The target is a DUF2284 domain-containing protein from Desulfarculus sp.

Target sequence: MAKICWSAEGADMASVIQRALGMHQKYGPGLSRDPRVRSLLDDYGQAIAQTGQLTQDLGIPAFCMACATRDGVCCFAGVERRYDEYLLLINLLLGAPAAWEKSAGPTCYFCGPQGCTLLAKHSFCHNFFCAEIKQALGGAGMAAINRQVGLELSCQWELERVLLPWLWAREKQDL

Starting minibinder sequence: RRRRRERIRKLIEELIDILKRLVEEDDEDAPGQAFAIARELYRDVPDLDELADILDRVIKYFRGDVDPEEIIDELQEILDE

In silico complex, binder last:
């Protein structure tokens, strides 16, 4: 696997967050008025909600809460380095809280007291099912959640393909 | 240019390896890893039409629409150029 991209050399997260906040302040109104961006944000938000409902129906949060109480939270420090300013900007556009503060202890920057504070998640964060969850869900349960995760990530990709060129064109003009 | 091209080449090689593990071993982690590499490649080569089409198909694989062997073959052709 790409060792450097995944684990070693994340940007300083405070700087990445500040760039995302700056882009949101500067471009947020324009992005919210763009009909293509608006429609893609709505589709993505709906997919995120559907994934959340499915995980709830499958009992995943209750299972993870019991495990976290016993063994500690699985979202370890360093996971946050997979997030760039564009994915954080998408979180802001979806309405995620902007007050991201590092949690105490050896956990991910975005892991808050009530769990992950992000709505738009990196694909790594979707693949993080422990063996106990996989066993509890069985083949049919895992297939259902993987299909829904695929739909969610497709929405994320379609949004990025519009959002990133939109931003890049405007950043070039601001030189 | 040489450094950018070598980075792109390394990422394509890594993507091929991931897709081969999916095909040969049914590696359950491979789809998410492939998605992550495809996203990184897109940031490096957003204007290369041939590669953008391949990356779009990697992502559509999660929807069951594309044979990963075809993606591997096309990526190998790009490397051979």
């Amino acid at each position: 696997m790409a060792k450097i991209c995944w684990s070693a050399e994340g940007a300083d997260m405070a700087s990445v967050i500040q760039r995302a906040l700056g882009m949101h302040q500067k471009y947020g109104p324009g992005l919210s008025r763009d009909p293509r961006v608006r429609s893609l944000l709505d589709d993505y938000g709906q997919a995120i909600a559907q994934t959340g409902q499915l995980t709830q129906d499958l009992g995943i949060p209750a299972f993870c809460m019991a495990c976290a109480t016993r063994d500690g939270v699985c979202c370890f420090a360093g996971v946050e380095r997979r997030y760039d300013e564009y994915l954080l900007l998408i979180n802001l556009l979806l309405g995620a809280p902007a007050a991201w503060e590092k949690s105490a202890g050896p956990t991910c920057y975005f892991c808050g007291p009530q769990g992950c504070t992000l709505l738009a998640k990196h694909s790594f964060c979707h693949n993080f099912f422990c063996a106990e969850i996989k066993q509890a869900l069985g083949g049919a349960g895992m297939a259902a959640i993987n299909r829904q995760v695929g739909l969610e990530l497709s929405c994320q990709w379609e949004l990025e393909r519009v959002l990133l060129p939109w931003l890049w064109a405007r950043e070039k003009q601001d030189l | 240019r040489r450094r950018r091209r070598e980075r792109i080449r390394k990422l394509i090689e890594e993507l091929i390896d991931i897709l081969k593990r999916l095909v040969e071993e049914d590696d359950e982690d491979a789809p998410g890893q492939a998605f992550a590499i495809a996203r990184e490649l897109y940031r490096d080569v957003p204007d290369l039409d041939e590669l953008a089409d391949i990356l779009d198909r990697v992502i559509k694989y999660f929807r069951g629409d594309v044979d990963p062997e075809e993606i591997i073959d096309e990526l190998q052709e790009i490397l051979d150029e």

Every structure and binding outcome described here is computed rather than measured.

## Variant 1: E14D and R39K

The binder is changed by E14D and R39K. Its E14, in helix 1, has no stable target contact, while R39, in helix 2, rests against target W157 and forms a salt bridge with target E160. What follows for predicted binding is severe impairment, with no reliable binding mode. Lysine may be unable to replace arginine's broad guanidinium group, although E14D could also contribute.

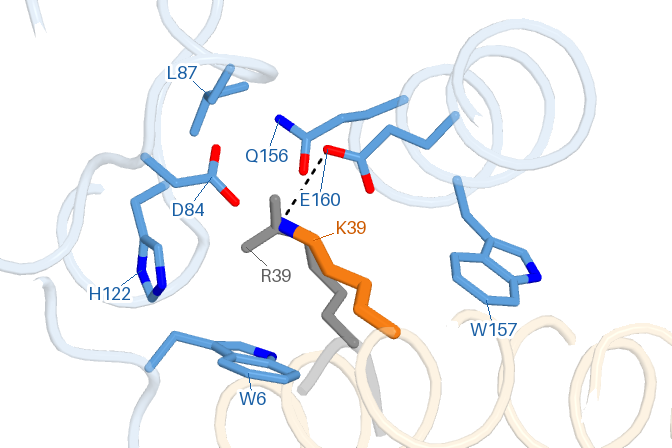
R39K near target D84, W157 and E160, with the old side chain gray, the new one orange and target residues blue. Dashes in these pictures mark polar contacts in a single prediction; the discussion ignores those that don't recur across predictions.

## Variant 2: R39Y

R39Y alone replaces the same partner of target W157 and E160. All told, this variant is predicted to bind far more weakly and cannot be placed with confidence. An aromatic ring probably cannot compensate for the lost positive charge.

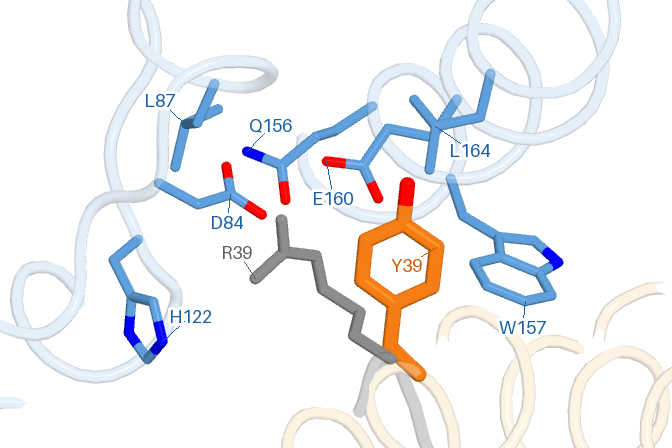
R39Y, overlaid on the earlier design's pose, near target D84, W157 and E160.

## Variant 3: F35A

F35A removes a helix 2 ring that nestles against target S123, L153 and W157. The mutation appears highly detrimental to modelled binding. No credible complex emerges, suggesting that this largely hydrophobic patch needs a bulky partner.

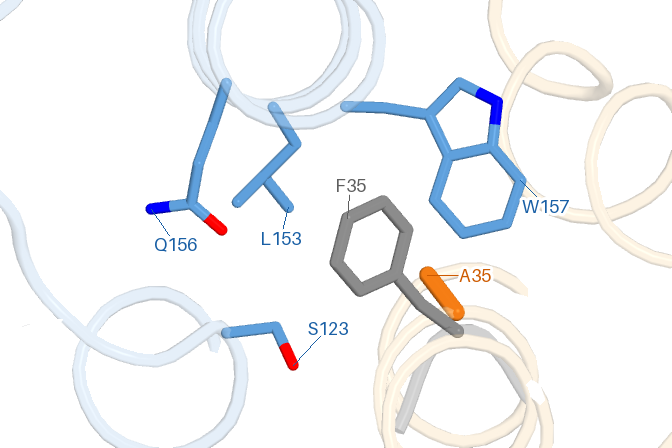
F35A beside target S123, L153, Q156 and W157.

## Variant 4: A36K

A36K lengthens a helix 2 side chain lying against target W6. The model returns greatly impaired binding and no dependable pose. A long, charged residue probably fits poorly where a methyl group meets the indole.

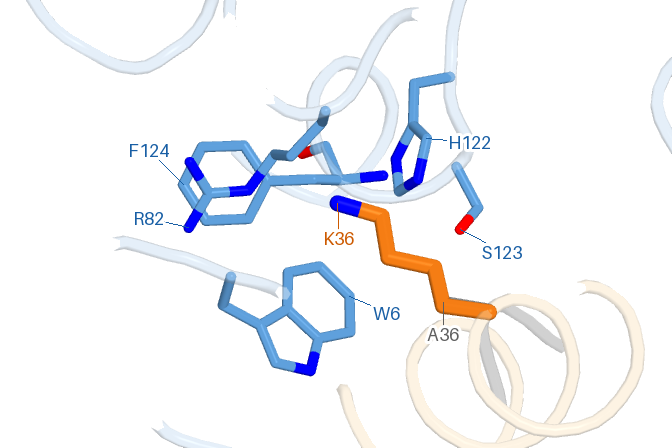
A36K, overlaid on the earlier design's pose, near target W6, R82 and H122.

## Variant 5: P46Y

P46Y changes the binder loop residue that contacts target W168. The predicted consequence is weaker binding, with the binder's placement uncertain. Proline may both shape the loop and offer a compact surface to the tryptophan.

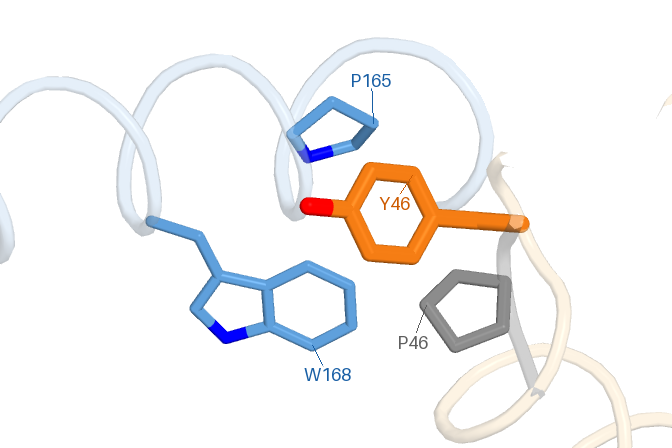
P46Y beside target P165 and W168.

## Variant 6: R63Q

R63Q neutralizes a helix 3 residue that only grazes target S154. Overall, the variant is expected to bind more strongly, and it becomes the current lead. Q63 hydrogen-bonds to target S154, makes a backbone hydrogen bond with target R147 and touches target L151. The shorter amide seems to suit this site better than a positive charge near a target arginine.

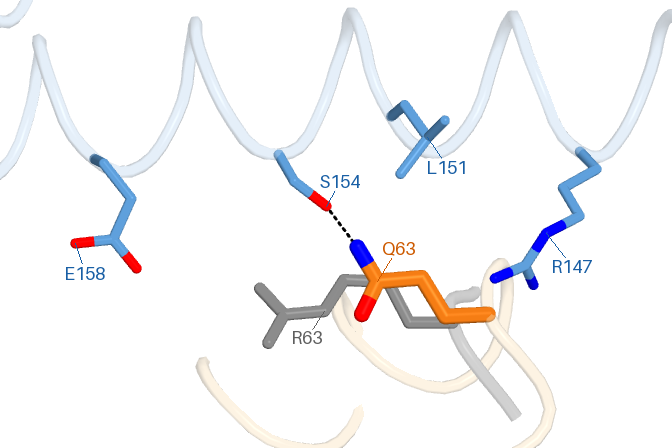
R63Q among target R147, L151, S154 and E158.

## Variant 7: Q33S and P46I

Q33S alters a helix 2 residue with no lasting target contact, and P46I replaces the proline against target W168. The pair appears very damaging to predicted binding, leaving no trustworthy pose. This is consistent with a need for proline, though the mutations are not separated.

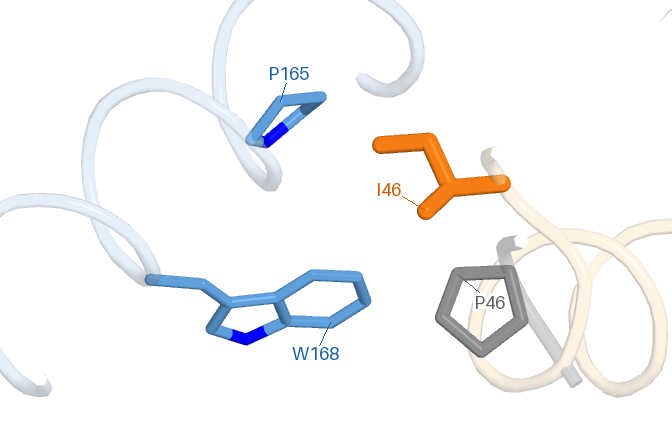
P46I beside target P165 and W168.

## Variant 8: G32T

G32T adds a side chain in helix 2, where glycine makes a backbone hydrogen bond to target S123. The calculation indicates improved binding, and the mutation is carried forward. T32 keeps that bond, packs against target S123 and N127, and hydrogen-bonds to the latter. Threonine plausibly fills unused space while satisfying a polar neighbour.

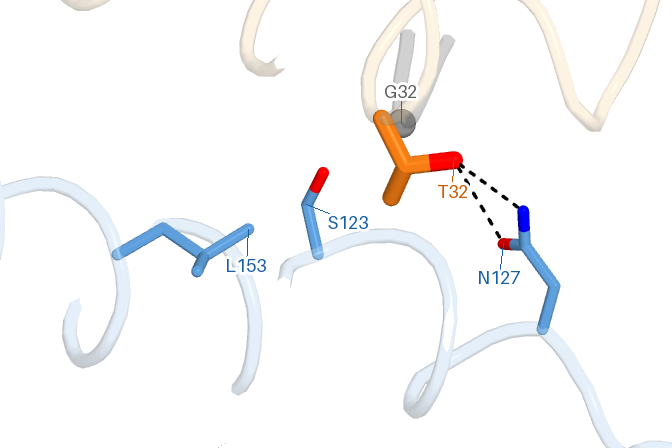
G32T near target S123, N127 and L153.

## Variant 9: D29T, F35I, A38P and D56S

The binder receives D29T, F35I and A38P in helix 2 and D56S in helix 3. Its D29 and A38 brush target N127 and W157, respectively, and F35 contacts target S123, L153, Q156 and W157. Binder D56 hydrogen-bonds to target W157 and pairs with target R161. A large loss of predicted binding follows, without a convincing complex. Proline may distort the helix, and losing the ring or the salt bridge could also matter.

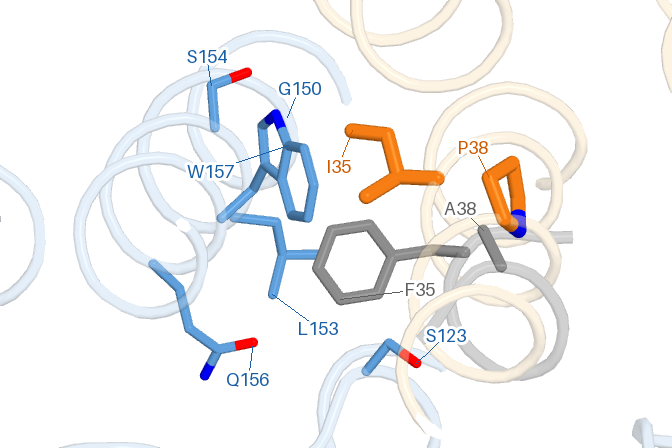
F35I and A38P near target S123, L153, Q156 and W157.

## Variant 10: R43K and I59V

R43K alters a helix 2 residue that forms salt bridges with target D84 and E160 and touches target L164. I59V trims a helix 3 contact with target S154 and W157. On balance, the variant is computed to bind more tightly and becomes the current lead.

K43 retains target D84 and L164 but trades target E160 for Y86, while V59 keeps the same partners. Binder R39 leaves target W157, gaining a salt bridge to target D84 and packing against E160. Better charge pairing may explain the gain, but neither mutation is tested alone.

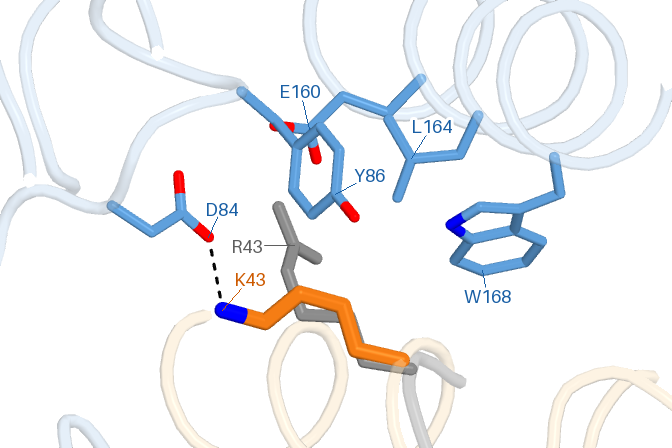
R43K among target D84, Y86, E160 and L164.

## Variant 11: Y42L, D47E, A52M and L55A

Y42L replaces a helix 2 ring lying against target W157 and R161, and D47E changes a loop residue without a steady partner. In helix 3, A52M alters a marginal contact with target R161, and L55A shortens a contact with target W157. The set appears beneficial to modelled binding and is retained.

L42 reaches target E160 and L164 as well as W157 and R161, while the other mutated positions show unchanged contacts. Binder K43 shifts its packing from target L164 to D84. Leucine may fit this helical surface better, although credit belongs to the whole set.

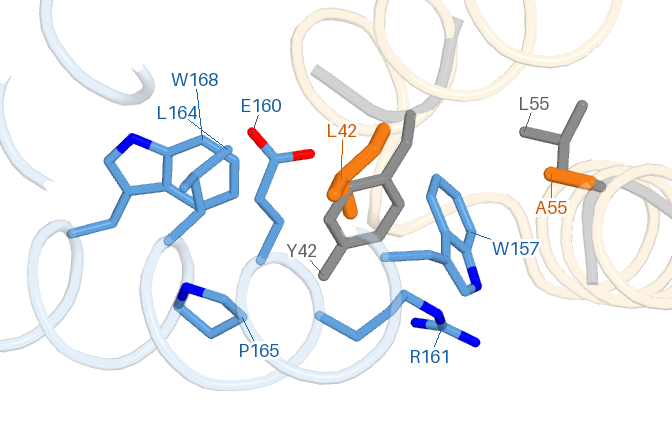
Y42L and L55A near target W157, E160, R161 and L164.

## Variant 12: D29E

D29E extends the helix 2 residue that skims target N127. Predicted binding is essentially unaltered, so the current lead stands. E29 only brushes target M1 and N127, and is probably too peripheral to matter.

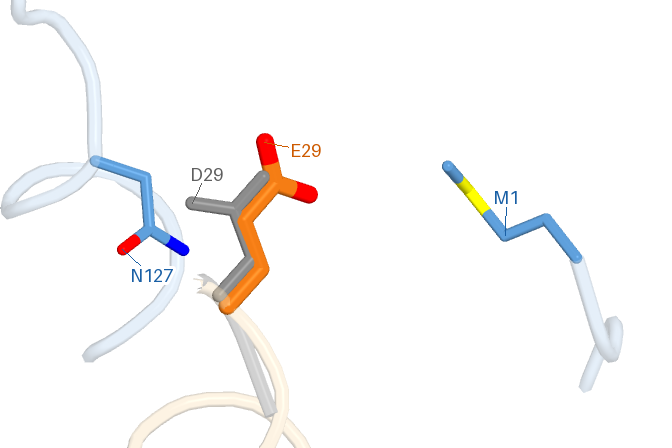
D29E near target M1 and N127.

## Variant 13: K60A and V66G

K60A in helix 3 and V66G in a loop change binder residues with no persistent target contact. The result is enhanced predicted binding, and both enter the current lead. Neither new residue engages the target, so the contacts do not explain the gain.

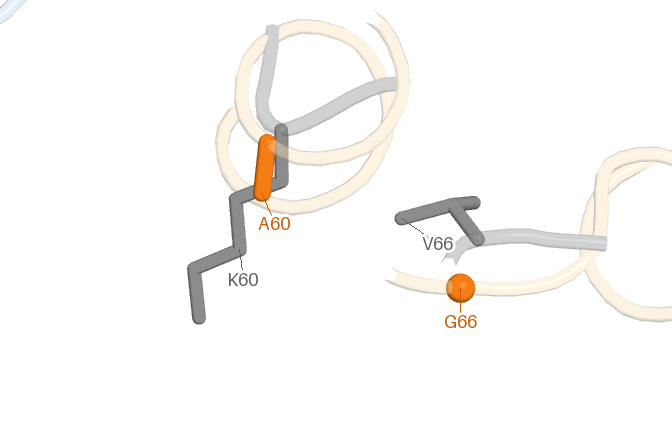
K60A and V66G, with no target residue close enough to be drawn.

## Variant 14: R7D and K43L

R7D replaces a helix 1 residue that hydrogen-bonds to the backbone of target C5. K43L replaces a lysine that hydrogen-bonds to target S7, pairs with target D84 and touches target Y86. Altogether, the variant is predicted to bind about as well, and it is not adopted.

D7 has no stable partner, and L43 keeps only target Y86. Binder A36 and E40 lose target W6, and E40 loses its bond to the target S7 backbone, while binder R39 gains target L87. Hydrophobic packing may offset these losses.

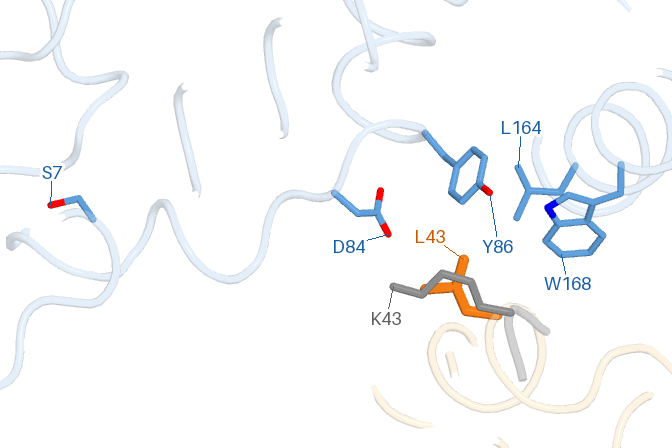
K43L near target S7, D84 and Y86.

## Variant 15: L11W and P46V

L11W enlarges a helix 1 residue touching target I4, and P46V replaces the proline against target W168. Together they appear strongly detrimental to predicted binding. W11 contacts target W6 instead, V46 still meets target W168, and binder M52 gains packing against target R161. However, binder R7 and E40 lose their hydrogen bonds to target C5 and S7, respectively. The bulky indole may disturb the fit to this target loop, and losing proline may again contribute.

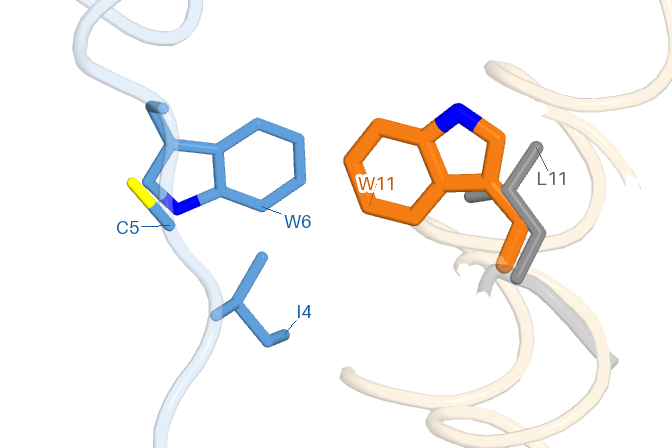
L11W beside target I4, C5 and W6.

## What the target wants

Variant 13 is the best design, with a confidently modelled interface and far better predicted binding than the start. It carries G32T, Y42L, R43K, D47E, A52M, L55A, I59V, K60A, R63Q and V66G.

Final sequence: RRRRRERIRKLIEELIDILKRLVEEDDEDAPTQAFAIARELLKDVPELDELMDIADRVVAYFQGDGDPEEIIDELQEILDE

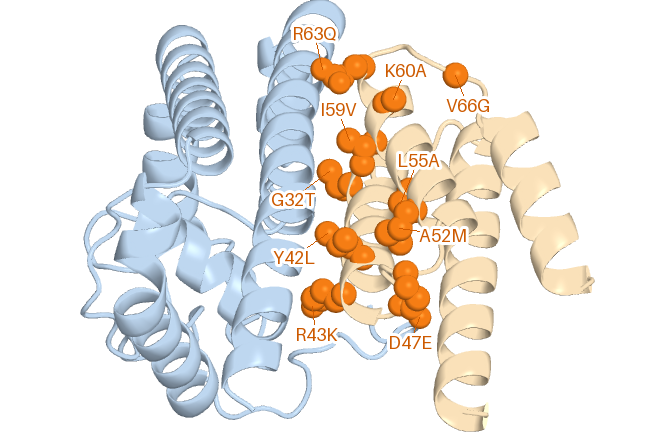
The final complex, with the target pale blue, the binder pale orange and side chains that differ from the start as orange spheres.

The predictions favor a binder that surrounds target W157 with nonpolar side chains: an aromatic F35, supported by A38, L42, A55 and V59. Around this core they favor complementary charges, with R39 facing target D84 and E160, D56 facing target R161, and E28 facing target K134. Binder K43 also pairs with target D84, though its charge seems dispensable. Neutral hydrogen-bonding residues suit binder positions 32 and 63, opposite target N127 and S154.

The predictions also favor a small A36 against target W6 and proline at binder position 46 against target W168. They argue against truncating F35, replacing R39 or P46, or putting lysine at position 36. On the weaker evidence of combined mutations, they also discourage proline within helix 2 and extra bulk at binder position 11.